# Mutating a nanobody against a rosid pprA-like protein

The target is a protein phosphatase 1 regulatory subunit pprA-like protein from rosids, possibly a single domain of it.

Target sequence: MQGCVALEELYLSHNGITKMEGLSSLVNLRVLDVSSNKLTSVDDIANLTQLEDLWLNDNQIQSLEGFAEAVAGSREKLTTIYLENNPCAKLPNYTAILREIFPNVQQVDSSVFS

Starting nanobody, numbered sequentially along the chain: DVQLVESGGGLVQPGGSLRLSCAASESLSSGYPMAWYRQGPGEQRELVAVIPGIGGTRYADSVKGRFTISRDNAKNMVYLLMSNLRPEDTAVYYCNRHARGPWGQGTQVTVSS

Predicted starting complex, target first:
């Protein structure tokens, strides 16, 4: 993947992935789908500044602690996030926390705000 | 700016079918996700289905098994085939580049006995 800096979309759903790695060089990614894996944390994407869609649903992410830092590069640009069906989605104020992390987000899971 | 025009809505009995169409003013085949959304009376707009440029489709739980999203890149069209319609499917349906404005006027679907 590191030689594919032009890549704008990456779909890795249903692959049994336990750790995000090898993504930091994909600086032109606009869509990243790592849904339906076995992730417990979000790693290796903090420098991605072009992300608009981030699909993390159906993983094992326990909390939103440290999540703002994990997605630091995309906080302003991200418009759509799927994070449902993770333990962290059961947190009080889950949606409000995500909207604080991503102030320009237009969709969290199935909910559209704009 | 891509212009999106929804059509194919109408009045239908419970259990019926409709096919919605989304016509784009320029090519959508360049690989970005497209989606159908709906907004019922007094409700927030919600996702119905997503078709990425590559990869698998995604559906809201409430429509799984009943709705099918597809695309025809040669015609710059995205479709939503709706089957076994229920009164709760009554809404204005919109297509969009995965919640990225602007929104079109939508097409009304009314499911009523």

All structures and outcomes here are computational predictions, and none has been tested in the laboratory.

## 1. Y32H and R58Y

The nanobody's Y32, in CDR1, hydrogen-bonds to target R30, rests against it, and forms a backbone hydrogen bond with target E9. R58, in CDR2, lies against target Y82.

Together, Y32H and R58Y are predicted to destabilize the complex. The variant has no reliable binding pose, so its contacts cannot be read and neither mutation can be singled out. The starting design remains the current lead.

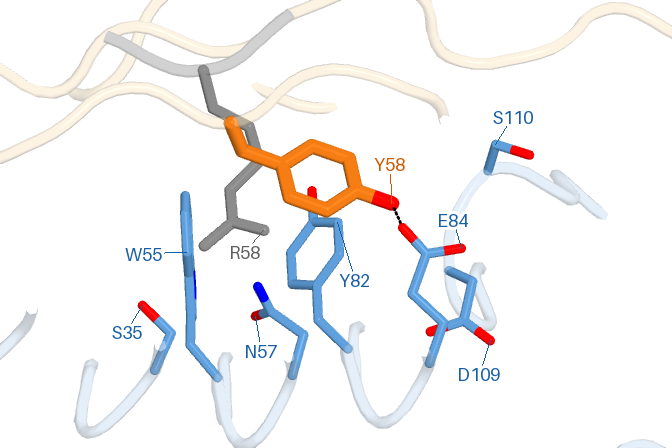
R58Y near target W55, N57, Y82 and E84, with the old side chain in gray, the new one in orange and target residues in blue. Here and below, any dashes link polar atoms that lie close in one sampled model; a bond that most other predictions lack is treated as absent in the text.

## 2. G31N

G31 in CDR1 only grazes target E9 and Y11. G31N adds a polar side chain where there was none.

Predicted affinity decreases, and the mutation is dropped. The variant cannot be placed on the target with confidence, which leaves the cause unclear.

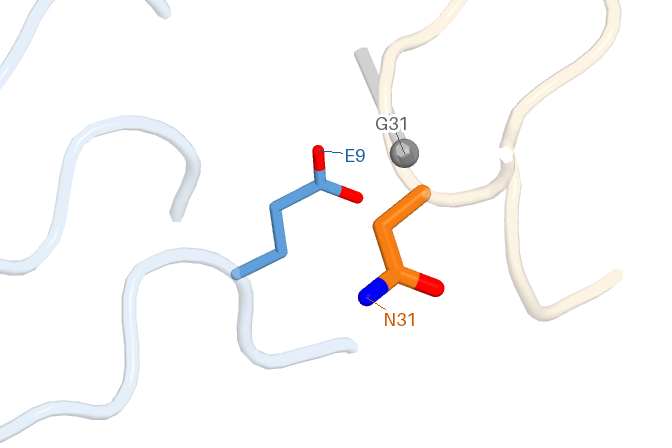
G31N near target E9, with the variant overlaid on the earlier design's pose.

## 3. P33S and G53Q

P33 in CDR1 sits against target V31, while G53 in CDR2 brushes target E9 and Y11. Both become polar residues.

The pair is predicted to destabilize the complex and is discarded. No dependable pose emerges. Serine may be a poor partner for the nonpolar valine, or glutamine may disturb the CDR2 loop.

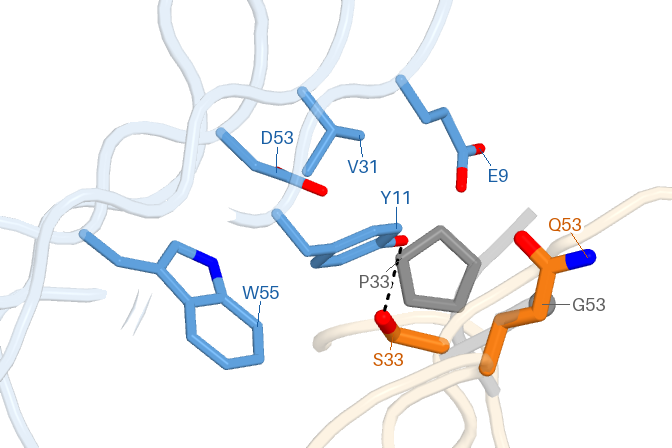
P33S and G53Q beside target E9, Y11, V31, D53 and W55.

## 4. G56Y

G56 in CDR2 has no lasting contact with the target. G56Y puts a large aromatic ring there.

Predicted affinity increases, and this variant becomes the current lead. The new tyrosine lies against target H14, and the nanobody's P33 now also reaches target W55. The likely benefit is that a ring covers a histidine that glycine could not reach, extending the interface.

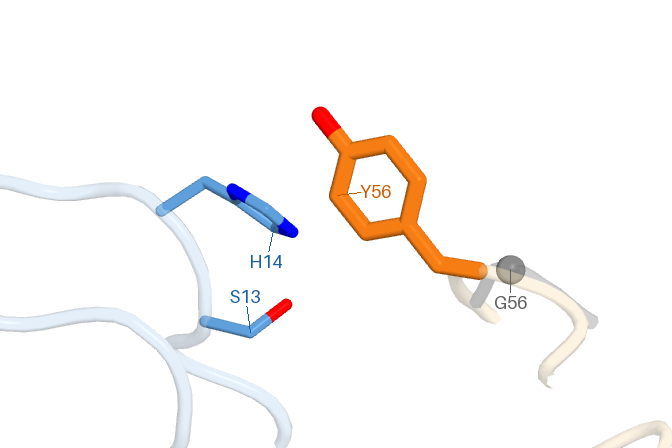
G56Y next to target S13 and H14.

## 5. Y32R and P33F

In the current lead, Y32 makes a backbone hydrogen bond to target E9, and P33 touches target V31 and W55. The mutations introduce a positive charge and an aromatic ring side by side.

This variant is predicted to stabilize the complex greatly, and both mutations are carried forward. F33 nestles among target Y11, V31, D53 and W55, and its backbone hydrogen-bonds to Y11. R32 only skims target E9 and Y11.

Elsewhere, the nanobody's R97 forms a salt bridge with target E9 and no longer sits near the like charge of target R30. Its R45 and A99 gain contact with target V112, while its H98 lets go of target D53. Filling a largely aromatic patch and pairing charges better probably both help, though the two mutations are not separated here.

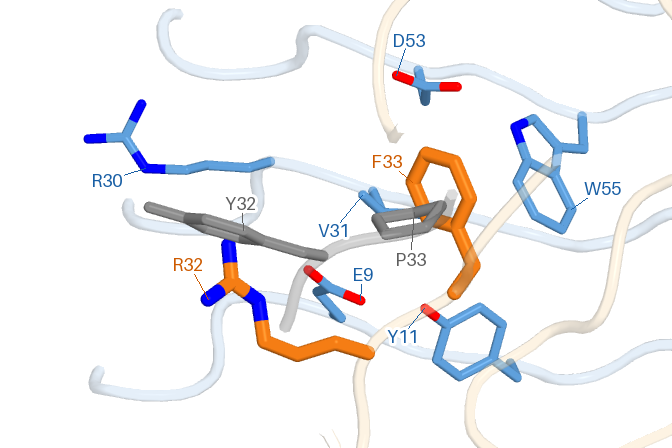
Y32R and P33F among target E9, Y11, R30, V31, D53 and W55.

## 6. P52S and H98K

P52 in CDR2 rests against the rings of target Y11 and W55. H98 in CDR3 has only marginal contact with target E52 and D53.

With P52S and H98K, predicted affinity decreases sharply, and the current lead stands. The pose is too uncertain to interpret. A lysine near acidic residues looks attractive, but any benefit may be outweighed by losing proline's rigid, nonpolar ring.

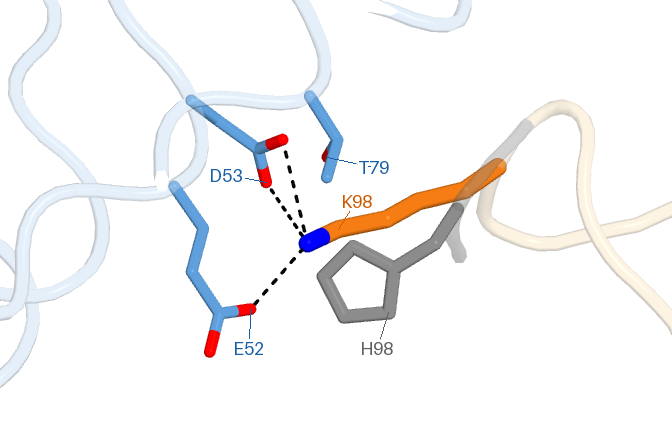
H98K near target E52, D53 and T79.

## 7. R100Y

R100 in CDR3 forms a salt bridge with target E52, hydrogen-bonds to target T79 and leans on target Q106. Tyrosine replaces this flexible, charged chain with a neutral ring.

The mutation is predicted to destabilize the complex severely and is not kept. No trustworthy pose remains. The charge is gone, but a stiff ring may also simply fit badly among these polar residues.

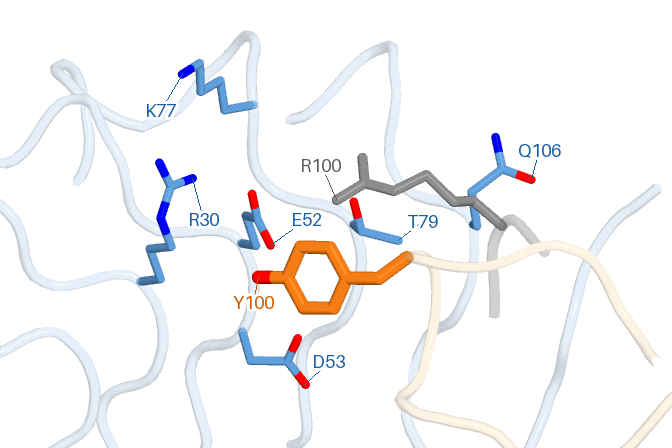
R100Y near target E52, T79 and Q106, with the variant overlaid on the earlier design's pose.

## 8. P52S and R58Y

The nanobody's P52 contacts target Y11 and W55. Its R58 now hydrogen-bonds to target S35 and N57 as well as touching target Y82.

Predicted affinity decreases steeply, so both mutations are left behind. Y58 keeps the contact with target Y82 and hydrogen-bonds to target E84, but S52 has no persistent partner. CDR1 also rearranges: the backbone hydrogen bond to target Y11 passes from F33 to G31, and F33 trades target D53 for D33.

P52S is common to this variant and variant 6, which suggests that the proline helps seat the neighboring loops.

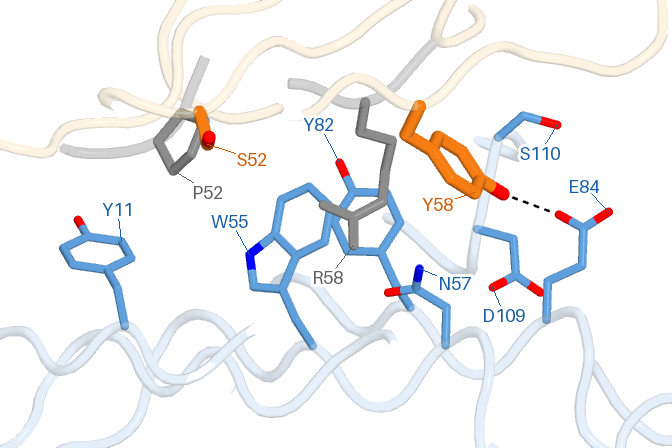
P52S and R58Y with target Y11, W55, N57, Y82 and E84.

## 9. G53S

The nanobody's G53 makes only glancing contact with target Y11. Serine adds a small hydroxyl-bearing side chain.

G53S is predicted to destabilize the complex, and glycine stays. S53 touches the target no more than glycine did, while F33 loses its packing against target Y11. Even a small side chain here may nudge the loops out of their preferred arrangement.

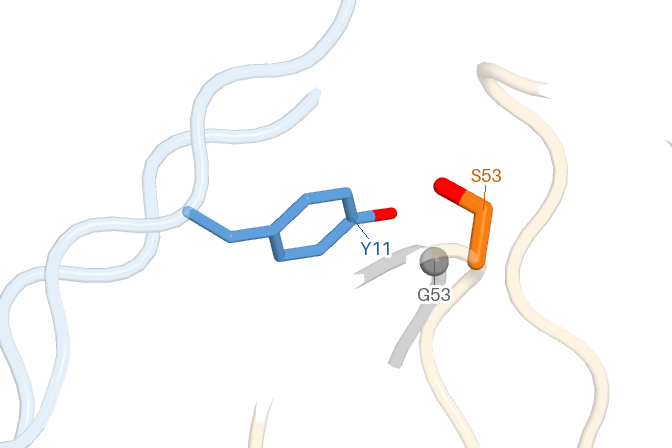
G53S beside target Y11.

## 10. G53W and A99R

G53 is at the fringe of target Y11, and A99 in CDR3 fits against target Q107 and V112. Both mutations add considerable bulk.

A large decrease in predicted affinity follows, and the current lead is unchanged. The variant finds no well-defined pose. Crowding at either site is plausible, but their effects cannot be told apart.

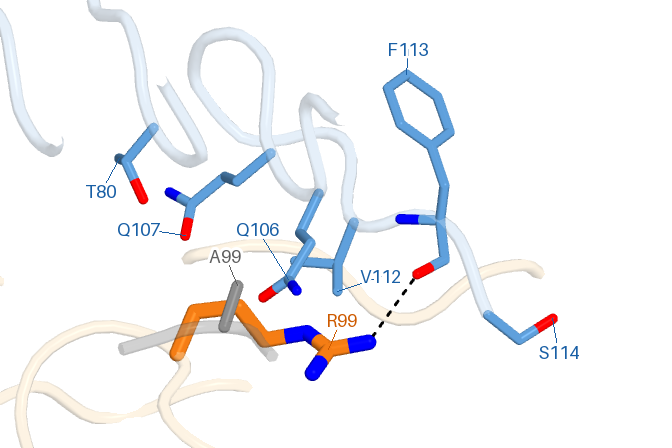
A99R near target Q106, Q107 and V112.

## 11. G53L and R97K

G53 lightly touches target Y11, and R97 in CDR3 forms the salt bridge with target E9. G53L adds a nonpolar side chain, while R97K preserves the positive charge.

The combination is predicted to destabilize the complex strongly and is rejected. Neither new residue holds a steady contact. The nanobody's F33 loses both its packing and its hydrogen bond with target Y11, and its Y37 stops packing against target Q107.

Lysine may lack the reach and hydrogen-bonding geometry of arginine. However, G53S alone also loosened F33, so the leucine could be responsible too.

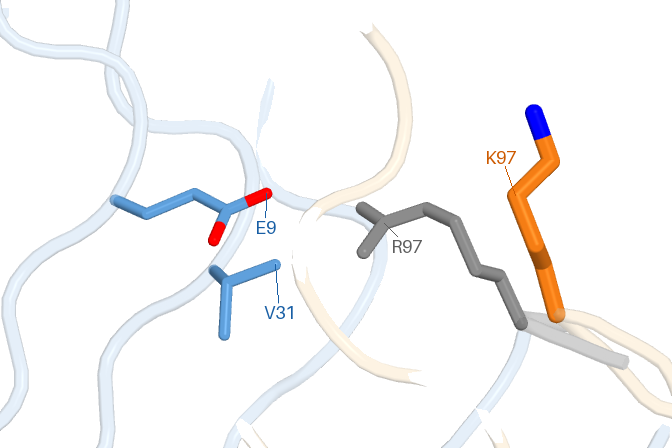
R97K near target E9 and V31.

## 12. G31N and R100Q

The nanobody's G31 is at the edge of target E9 and Y11. Its R100 engages target E52, T79 and Q106.

Predicted affinity is essentially unchanged, and the current lead is retained. N31 stays peripheral. Q100 keeps the contact with target Q106 but loses the salt bridge and hydrogen bond, and the nanobody's R45 leaves target V112.

Unless the mutations offset each other, that salt bridge is dispensable, and the trouble with R100Y more likely came from its shape. The effect of G31N seems to depend on its surroundings, since it hurt the starting design.

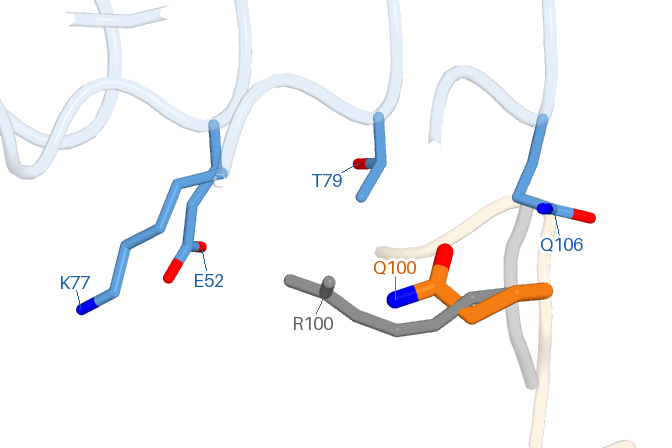
R100Q near target E52, K77, T79 and Q106.

## 13. F33N

The nanobody's F33 contacts target Y11, V31, D53 and W55, with a backbone hydrogen bond to Y11. Asparagine is smaller and polar.

Predicted affinity decreases greatly, so phenylalanine is kept. N33 still touches target Y11 and W55 and hydrogen-bonds to Y11, but it no longer reaches V31 or D53. The nanobody's R97 loses its salt bridge, and new contacts from its H98 to target D53 and W55 do not compensate.

This single mutation shows that position 33 matters, probably because a large nonpolar ring fills the patch in a way that a polar amide cannot.

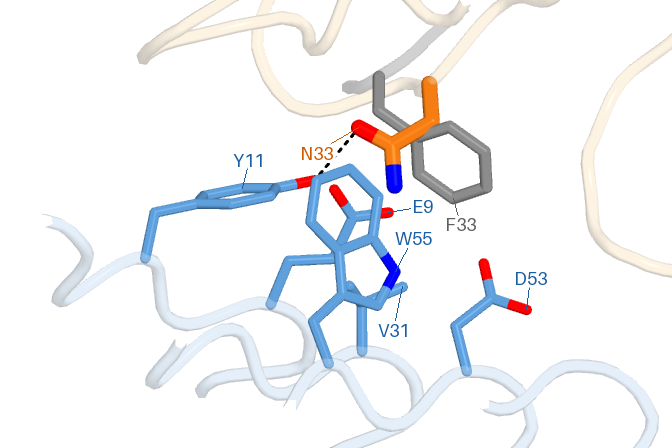
F33N among target E9, Y11, V31, D53 and W55.

## 14. G53S and R58Y

The nanobody's G53 grazes target Y11. Its R58 hydrogen-bonds to target S35 and N57 and lies against target Y82.

The pair is predicted to leave the stability of the complex about the same, and it is not adopted. S53 remains marginal, and Y58 rests against target N57. Since G53S alone was unfavorable, R58Y appears to offset its cost, although the contacts do not show how.

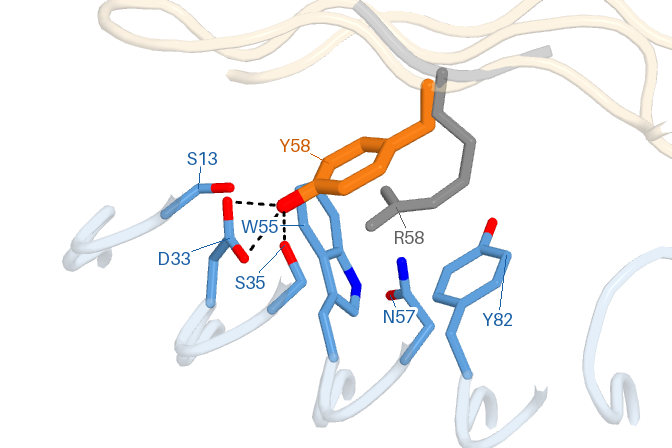
R58Y near target S35, W55, N57 and Y82.

## 15. T57A and R58Y

T57 in CDR2 has no consistent target contact. Its neighbor R58 again starts out engaging target S35, N57 and Y82.

Predicted affinity increases, and the variant becomes the current lead. A57 also stays clear of the target. Y58 lies against target N57 and Y82 and hydrogen-bonds to target E84. The nanobody's V50 gains contact with target Y82, while its R45 loses target V112.

Tyrosine seems to suit this spot by offering both a flat ring and a hydrogen-bond donor. Alanine may help the loop settle, but neither mutation is tested alone, and variants 1 and 8 show that R58Y does not guarantee a gain.

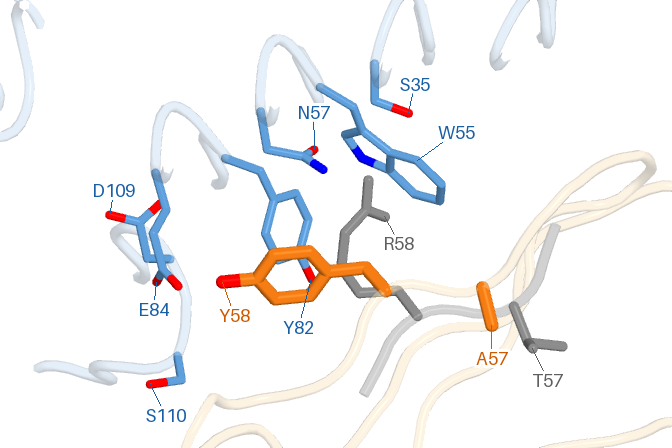
T57A and R58Y near target W55, N57, Y82 and E84.

## 16. P52W

The nanobody's P52 sits against target Y11 and W55. Tryptophan offers those rings a much larger aromatic surface.

The mutation is predicted to destabilize the complex substantially, and proline stays. W52 touches both rings and target D33. The nanobody's Y58 gains contact with target W55, and its R100 hydrogen-bonds to target T79.

However, R32 loses its packing with target E9, F33 its backbone hydrogen bond to target Y11, and V50 its contact with target Y82. The bulky ring probably displaces its neighbors, so added contacts come at the expense of fit.

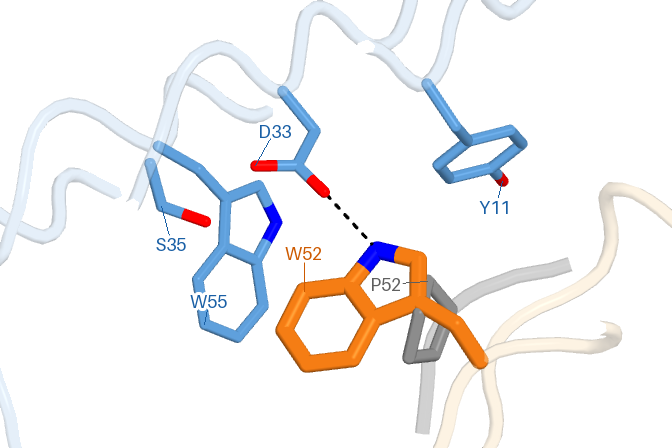
P52W beside target Y11, D33, S35 and W55.

## What the predictions favor for this target

The best design is variant 15, which carries Y32R, P33F, G56Y, T57A and R58Y. Its interface is modelled with confidence, and its predicted affinity is far higher than that of the starting nanobody.

Final sequence: DVQLVESGGGLVQPGGSLRLSCAASESLSSGRFMAWYRQGPGEQRELVAVIPGIGYAYYADSVKGRFTISRDNAKNMVYLLMSNLRPEDTAVYYCNRHARGPWGQGTQVTVSS

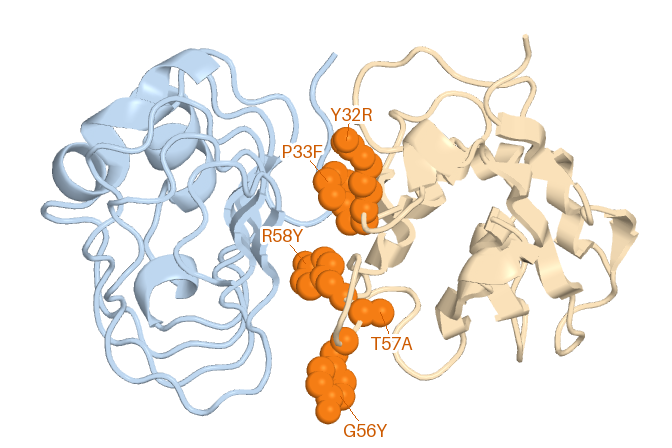
The final complex, with the target in pale blue, the nanobody in pale orange and the side chains that differ from the start as orange spheres.

The predictions favor covering the target's exposed rings with well-fitted nonpolar side chains. At the center, target Y11, V31 and W55 call for an aromatic residue at nanobody position 33, with a compact proline at 52 and support from V50 and I54. Tyrosine at 56 reaches target H14. Tyrosine at 58, alongside alanine at 57, covers target N57 and Y82 and hydrogen-bonds to E84.

Target E9 favors positive partners, and both R32 and R97 form salt bridges with it in the final model. The nanobody's Y37, L47 and small A99 hold the region around target Q107, S110 and V112, with L47 adding a backbone hydrogen bond. Position 100 appears to need a flexible polar chain more than a charge.

The predictions argue against a small polar residue at 33, either serine or tryptophan at 52, and tyrosine at 100. Glycine is the safest choice at 53, since no variant that replaces it improves on the current lead.